User: The target is a Bet v I/Major latex protein domain-containing protein from the BOP clade.

Target sequence: MGRAMAVDAAAAVDDGKSSWPEVVGWDGFTAMIKIKADRQDVTIEFHAVGDNVAPDEDDHRVRIFLEHHVVAQTPVVG

Starting minibinder: MKLKKKLLKKLQKLAKNFDKKNDLDELKKEFEKMMDEFLRLLKEGGPGPDDTKDVIKLLKEIFKDFMAFYKVMKKKQ

In silico complex, binder last:
């Protein structure tokens, strides 16, 4: 009972990791593979730093922002 | 052994090689070779129908993700 309630409240409680600060500075492909290995249920978008992105949120999406082919910002679910 | 794990391990190997060589054209060639190999494995009879459907879905998603990455990288050339 209590375990399930806590999981629903925290988006990354089970194996639902929602943030990848460790991939900042990695190449985009290596970051993509790390994220897919951790969360096979997410779709990955690639953007350049400064690109306009839709202001929506999606629990099954991770946006990767690249600068000179490396991850410039912490990828997060959203 | 599950094909899904084998696919993820192969992808990790490709990422390691790309990190070392930083050769986008070689990465694309190796990625497409891997996709072809897994598609052949699935046609020749995978470990089961349910595992086959999961691997096909993952292959489609990985292909889409890779092409999105590749497009962004080529734009900077």
């Amino acid at each position: 009972m209590g375990r399930a309630m806590a999981v629903d409240a925290a988006a990354a409680v089970d194996d639902g990791k929602s943030s990848w600060p460790e991939v900042v500075g990695w190449d985009g492909f290596t970051a993509m593979i790390k994220i897919k290995a951790d969360r096979q249920d997410v779709t990955i978008e690639f953007h350049a730093v400064g690109d306009n992105v839709a202001p929506d949120e999606d629990d099954h999406r991770v946006r990767i922002f690249l600068e000179h082919h490396v991850v410039a910002q912490t990828p997060v679910v959203g | 052994m599950k094909l899904k794990k084998k696919l993820l391990k192969k992808l990790q190997k490709l990422a390691k090689n790309f990190d070392k060589k930083n050769d986008l054209d070689e990465l694309k060639k190796e990625f497409e070779k891997m996709m072809d190999e897994f598609l052949r494995l699935l046609k020749e009879g995978g470990p089961g129908p349910d595992d086959t459907k999961d691997v096909i879905k993952l292959l489609k998603e990985i292909f889409k993700d890779f092409m999105a990455f590749y497009k962004v990288m080529k734009k900077k050339q």

Every structure and effect discussed here is computed, and none is confirmed by experiment.

What does swapping the binder's F69 for glutamate, F69E, do?

Reply: It is predicted to be harmful. F69, on the binder's third helix, rests against target G28, F29 and F46, whereas the variant cannot be placed reliably. A charged carboxylate probably suits this greasy patch poorly.

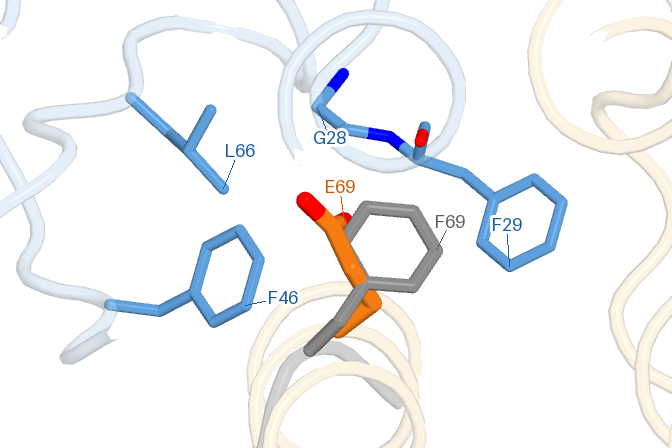
F69E near target G28, F29, F46 and L66, with the old side chain gray, the new one orange and target residues blue. Here and below, any dashes link polar atoms that lie close in one sampled model; the text counts only contacts that most of the models share.

User: What about D19I, in the first helix?

Reply: That swap is expected to reduce affinity. D19 sits near the like charge of target D27, yet removing that repulsion leaves the binding mode uncertain. The contacts do not explain the loss.

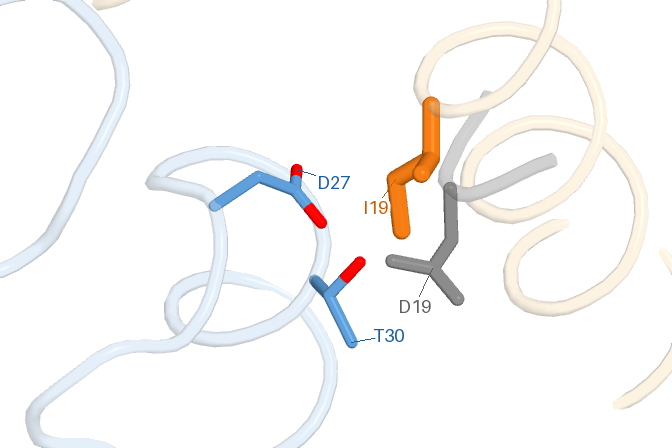
D19I near target D27 and T30.

User: And Q12E/D19I?

Reply: The pair is computed to be unfavorable, with no dependable placement. Binder Q12 only grazes target I33 and A37, and D19I is already unfavorable alone, so the glutamate need not be responsible.

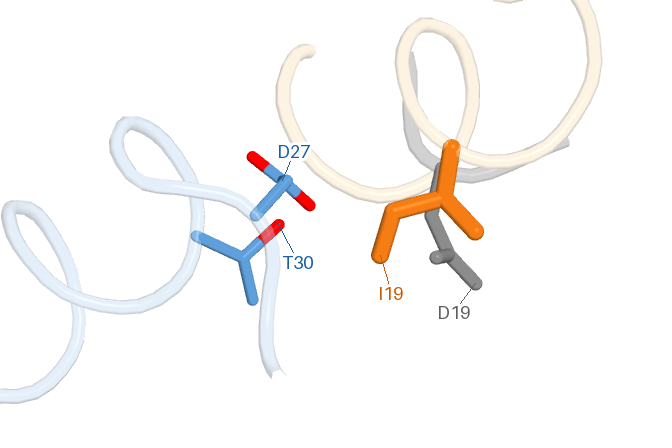
D19I from this design, near target D27 and T30.

User: How does V72N/K76G fare?

Reply: It is predicted to be very harmful. Near the end of the binder's third helix, V72 touches target F46 and K76 touches target H68; the variant has no trustworthy pose. Asparagine is less hydrophobic and glycine can loosen a helix, but their effects cannot be separated.

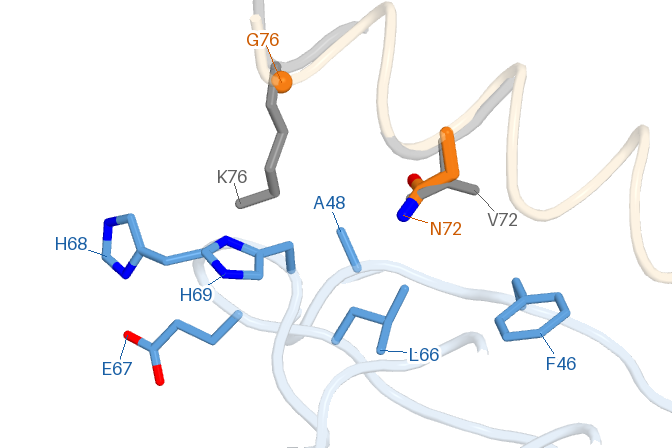
V72N/K76G near target F46, L66, H68 and H69.

User: What happens with I62Y?

Reply: This design is expected to reduce affinity. I62, in the third helix, lies against target K36, and with tyrosine the docking becomes uncertain. The ring may be too bulky here.

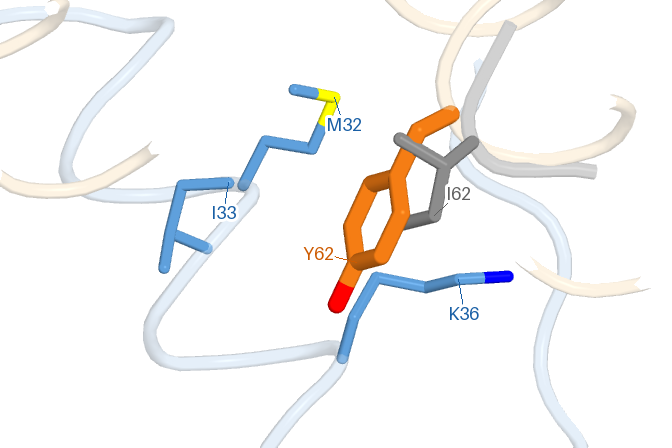
I62Y near target M32, I33 and K36.

User: What does K4D/F66Y do?

Reply: It is computed to be strongly unfavorable. Binder K4 hydrogen-bonds to target Q40 and binder F66 meets target F29, while the variant finds no convincing arrangement. Either the charge reversal or a hydroxyl in a hydrophobic contact could be the cause.

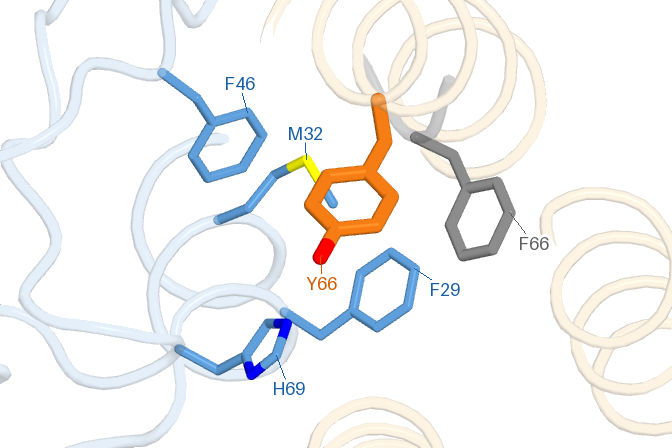
F66Y near target F29, M32, F46 and H69.

User: And A68W, in the third helix?

Reply: The swap is predicted to be harmful. The alanine just brushes target F46, and the tryptophan design cannot be positioned with confidence. There may be too little room for an indole.

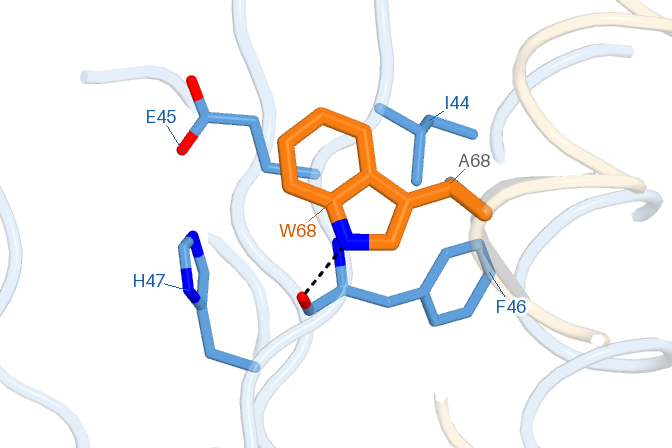
A68W near target I44, E45, F46 and H47.

User: What about I62F?

Reply: It is expected to reduce affinity sharply. Isoleucine's contact with target K36 again gives way to an unresolved pose. Together with tyrosine, this suggests that the trouble is the ring rather than the hydroxyl.

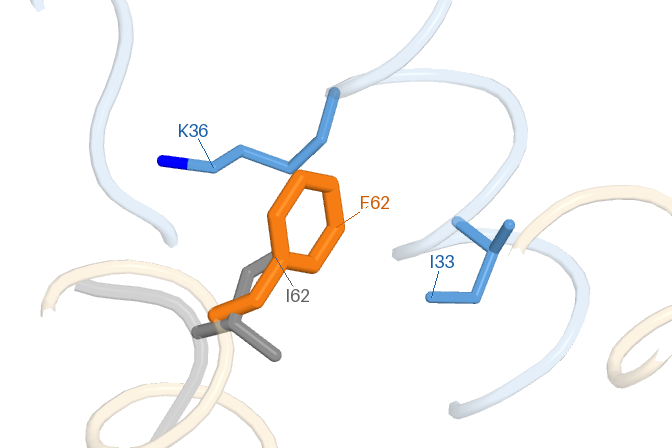
I62F near target I33 and K36.

User: How does D19N/F66R come out?

Reply: This pair is computed to be highly unfavorable, with no reliable fit. Asparagine removes the charge near target D27, while arginine puts a charge where phenylalanine meets target F29. The latter looks costly chemically, but neither swap is isolated.

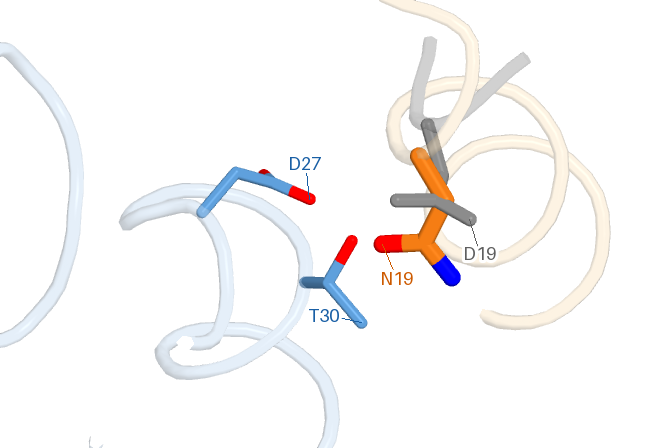
D19N near target D27 and T30.

User: What about E26N/I62T?

Reply: It is predicted to be harmless, with no clear gain, so the starting design remains the baseline. Binder position 26, in the second helix, has no lasting target contact either way. T62 only skims target M32, I33 and K36, and binder F31 now reaches target F29. A smaller side chain seems to fit at 62.

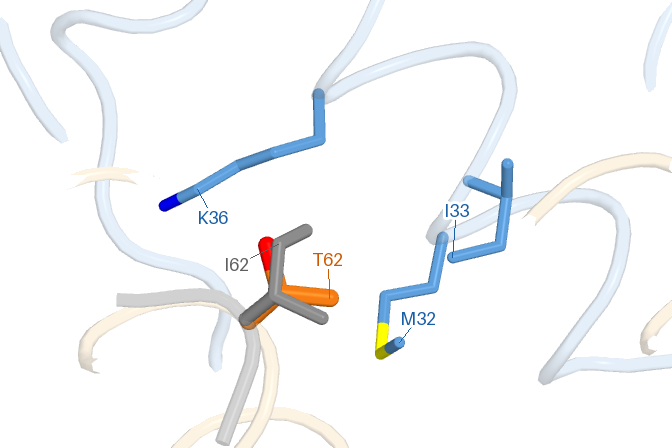
I62T near target M32, I33 and K36.

User: And K64F?

Reply: That is predicted to be very harmful. K64, in the third helix, makes only glancing contact with target T43, yet the variant has no credible placement. So faint a contact does not explain so large a loss.

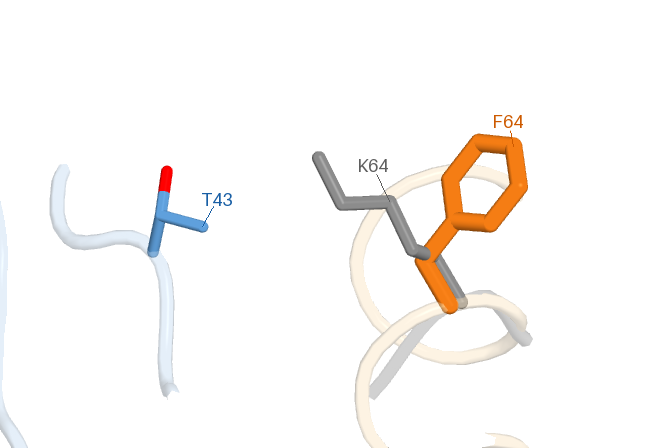
K64F near target T43.

User: What does K76S do?

Reply: It is expected to enhance affinity, and this design becomes the baseline. The lysine leans on target H68, which serine scarcely reaches. No new contact accounts for the gain; perhaps a long, charged side chain is a burden beside this loop.

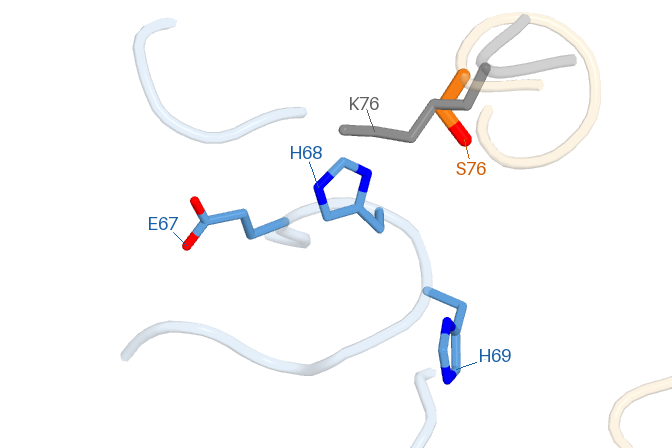
K76S near target E67, H68 and H69.

User: How about A68D on that baseline?

Reply: The swap is computed to be neutral and is not kept. Alanine grazes target F46, and aspartate grazes target I44 as well, while binder K4 picks up a hydrogen bond to target Q40. Given the tryptophan result, size may matter more than polarity at this edge.

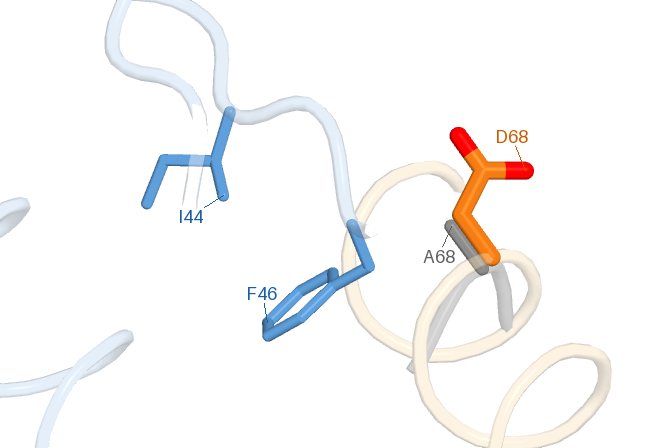
A68D near target I44 and F46.

User: What happens with N22R/L58F?

Reply: The pair is computed to be favorable and joins K76S in the baseline. In a binder loop, N22 hardly reaches target H69, whereas R22 lies against it and forms a salt bridge with target D27. In the third helix, L58 touches target K36, and F58 touches target Q40 instead. Both the charge pairing and the broader ring could help, so neither gets sole credit.

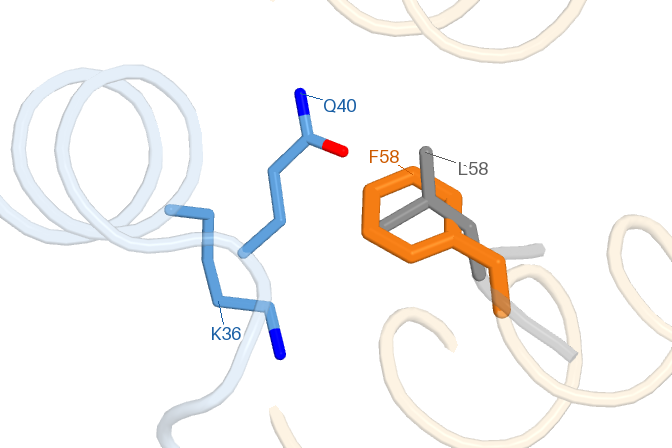
L58F near target K36 and Q40.

User: And I62T by itself, on this baseline?

Reply: Here it is predicted to be helpful, and it is carried forward. Threonine keeps isoleucine's contact with target K36, which binder F58 and D65 now also press against. Binder K4 settles against target Q40, while binder V72 loses target F46. The smaller residue may let its neighbors close around the lysine. The earlier neutral result includes E26N and lacks the swaps kept since, so context may matter.

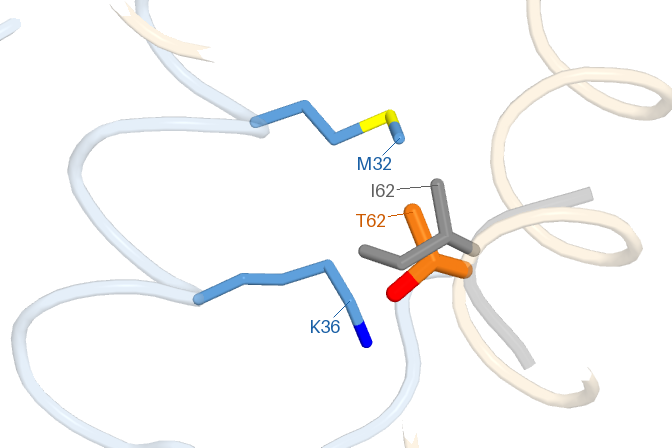
I62T near target M32 and K36.

User: What about Q12E alone?

Reply: It is expected to leave affinity about unchanged, so the baseline stands. Binder Q12 now rests on target I33; glutamate touches it more lightly, and binder R22 loses its hydrogen bond to target H69. Neither change seems to cost much.

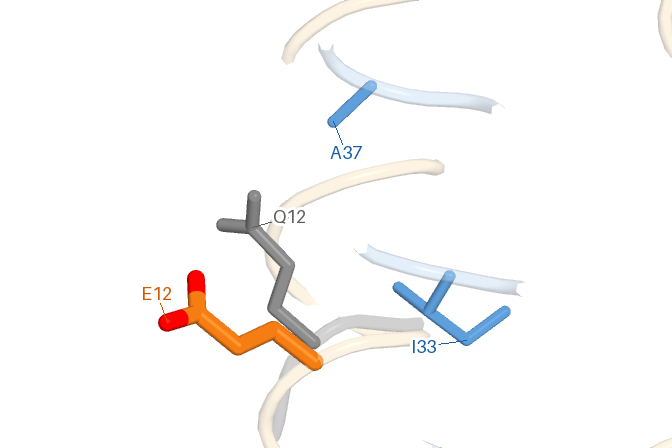
Q12E near target I33 and A37.

User: How does L27E fare, in the second helix?

Reply: It is computed to be strongly unfavorable. Leucine contacts target F29, but glutamate makes no stable target contact. Binder L14 also loses target F29, binder F18 loses target D27, and binder R22 loses its hydrogen bond to target H69. Binder D19 comes near the like-charged target D27. New contacts, from binder F31 to target F29 and binder F69 to target L66, do not compensate. The charge probably disrupts the hydrophobic cluster around target F29.

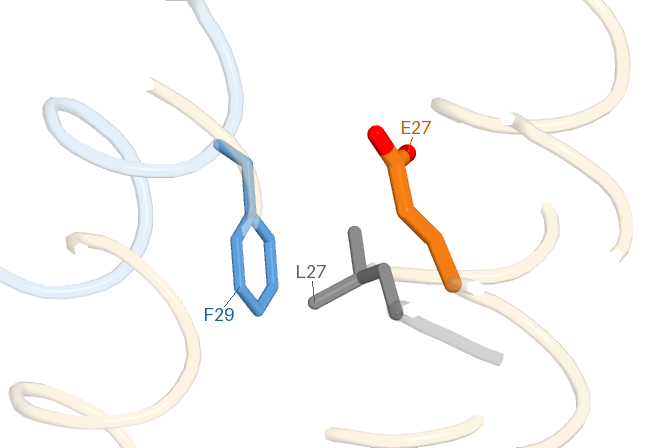
L27E near target F29.

User: And K4I?

Reply: It is predicted to be harmless, but brings no clear benefit and is not adopted. Isoleucine still touches target Q40 without lysine's hydrogen bond. Binder V72 regains target F46, and binder Q12 loses target I33. The hydrogen bond appears dispensable.

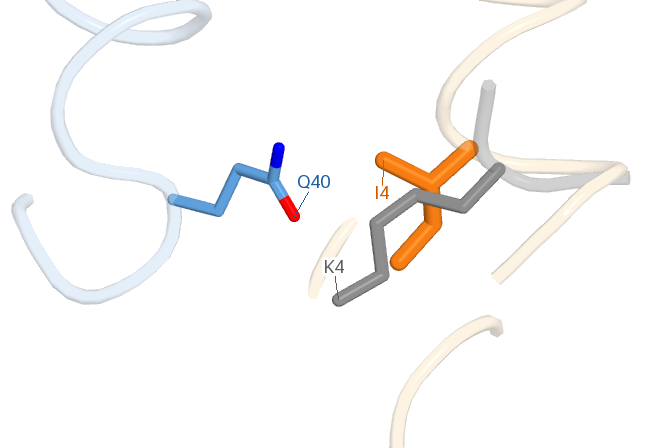
K4I near target Q40.

User: Which design is best overall, and what does this target want from a binder?

Reply: The best carries N22R/L58F/I62T/K76S. It is computed to be far more favorable than the start, with a confidently modelled interface.

Final sequence: MKLKKKLLKKLQKLAKNFDKKRDLDELKKEFEKMMDEFLRLLKEGGPGPDDTKDVIKFLKETFKDFMAFYKVMKKSQ

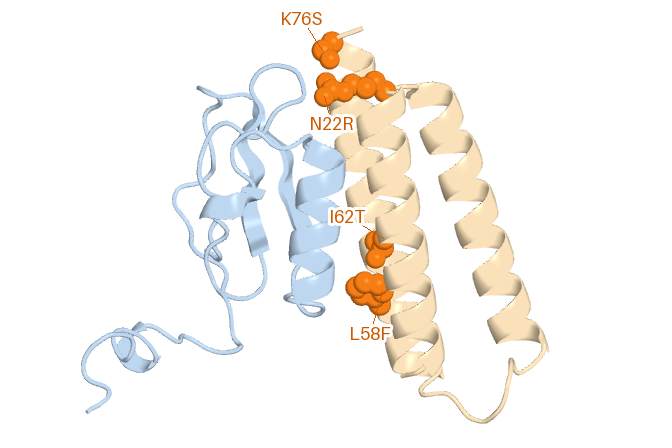
The final complex, with the target pale blue, the binder pale orange and the side chains changed from the start as orange spheres.

The predictions favor a hydrophobic cradle for target F29, built from binder L14, A15, F18, L27, F66 and F69, with F69 also covering target G28 and F46. Binder L8, L11 and Q12 extend the contact along target I33 and A37.

Around target K36, they favor a small threonine at binder position 62, flanked by F58 and D65. That aspartate, never swapped here, forms a salt bridge with target K36 and hydrogen-bonds to the backbone of target I44. Binder R22, favorable together with F58, sits against target H69 and hydrogen-bonds to it, and a short serine is preferred to lysine at binder position 76.

Binder positions 4, 12 and 68 tolerate isoleucine, glutamate and aspartate, respectively. The predictions argue against glutamate at 27 or 69, aromatic rings at 62, 64 or 68, and isoleucine at 19.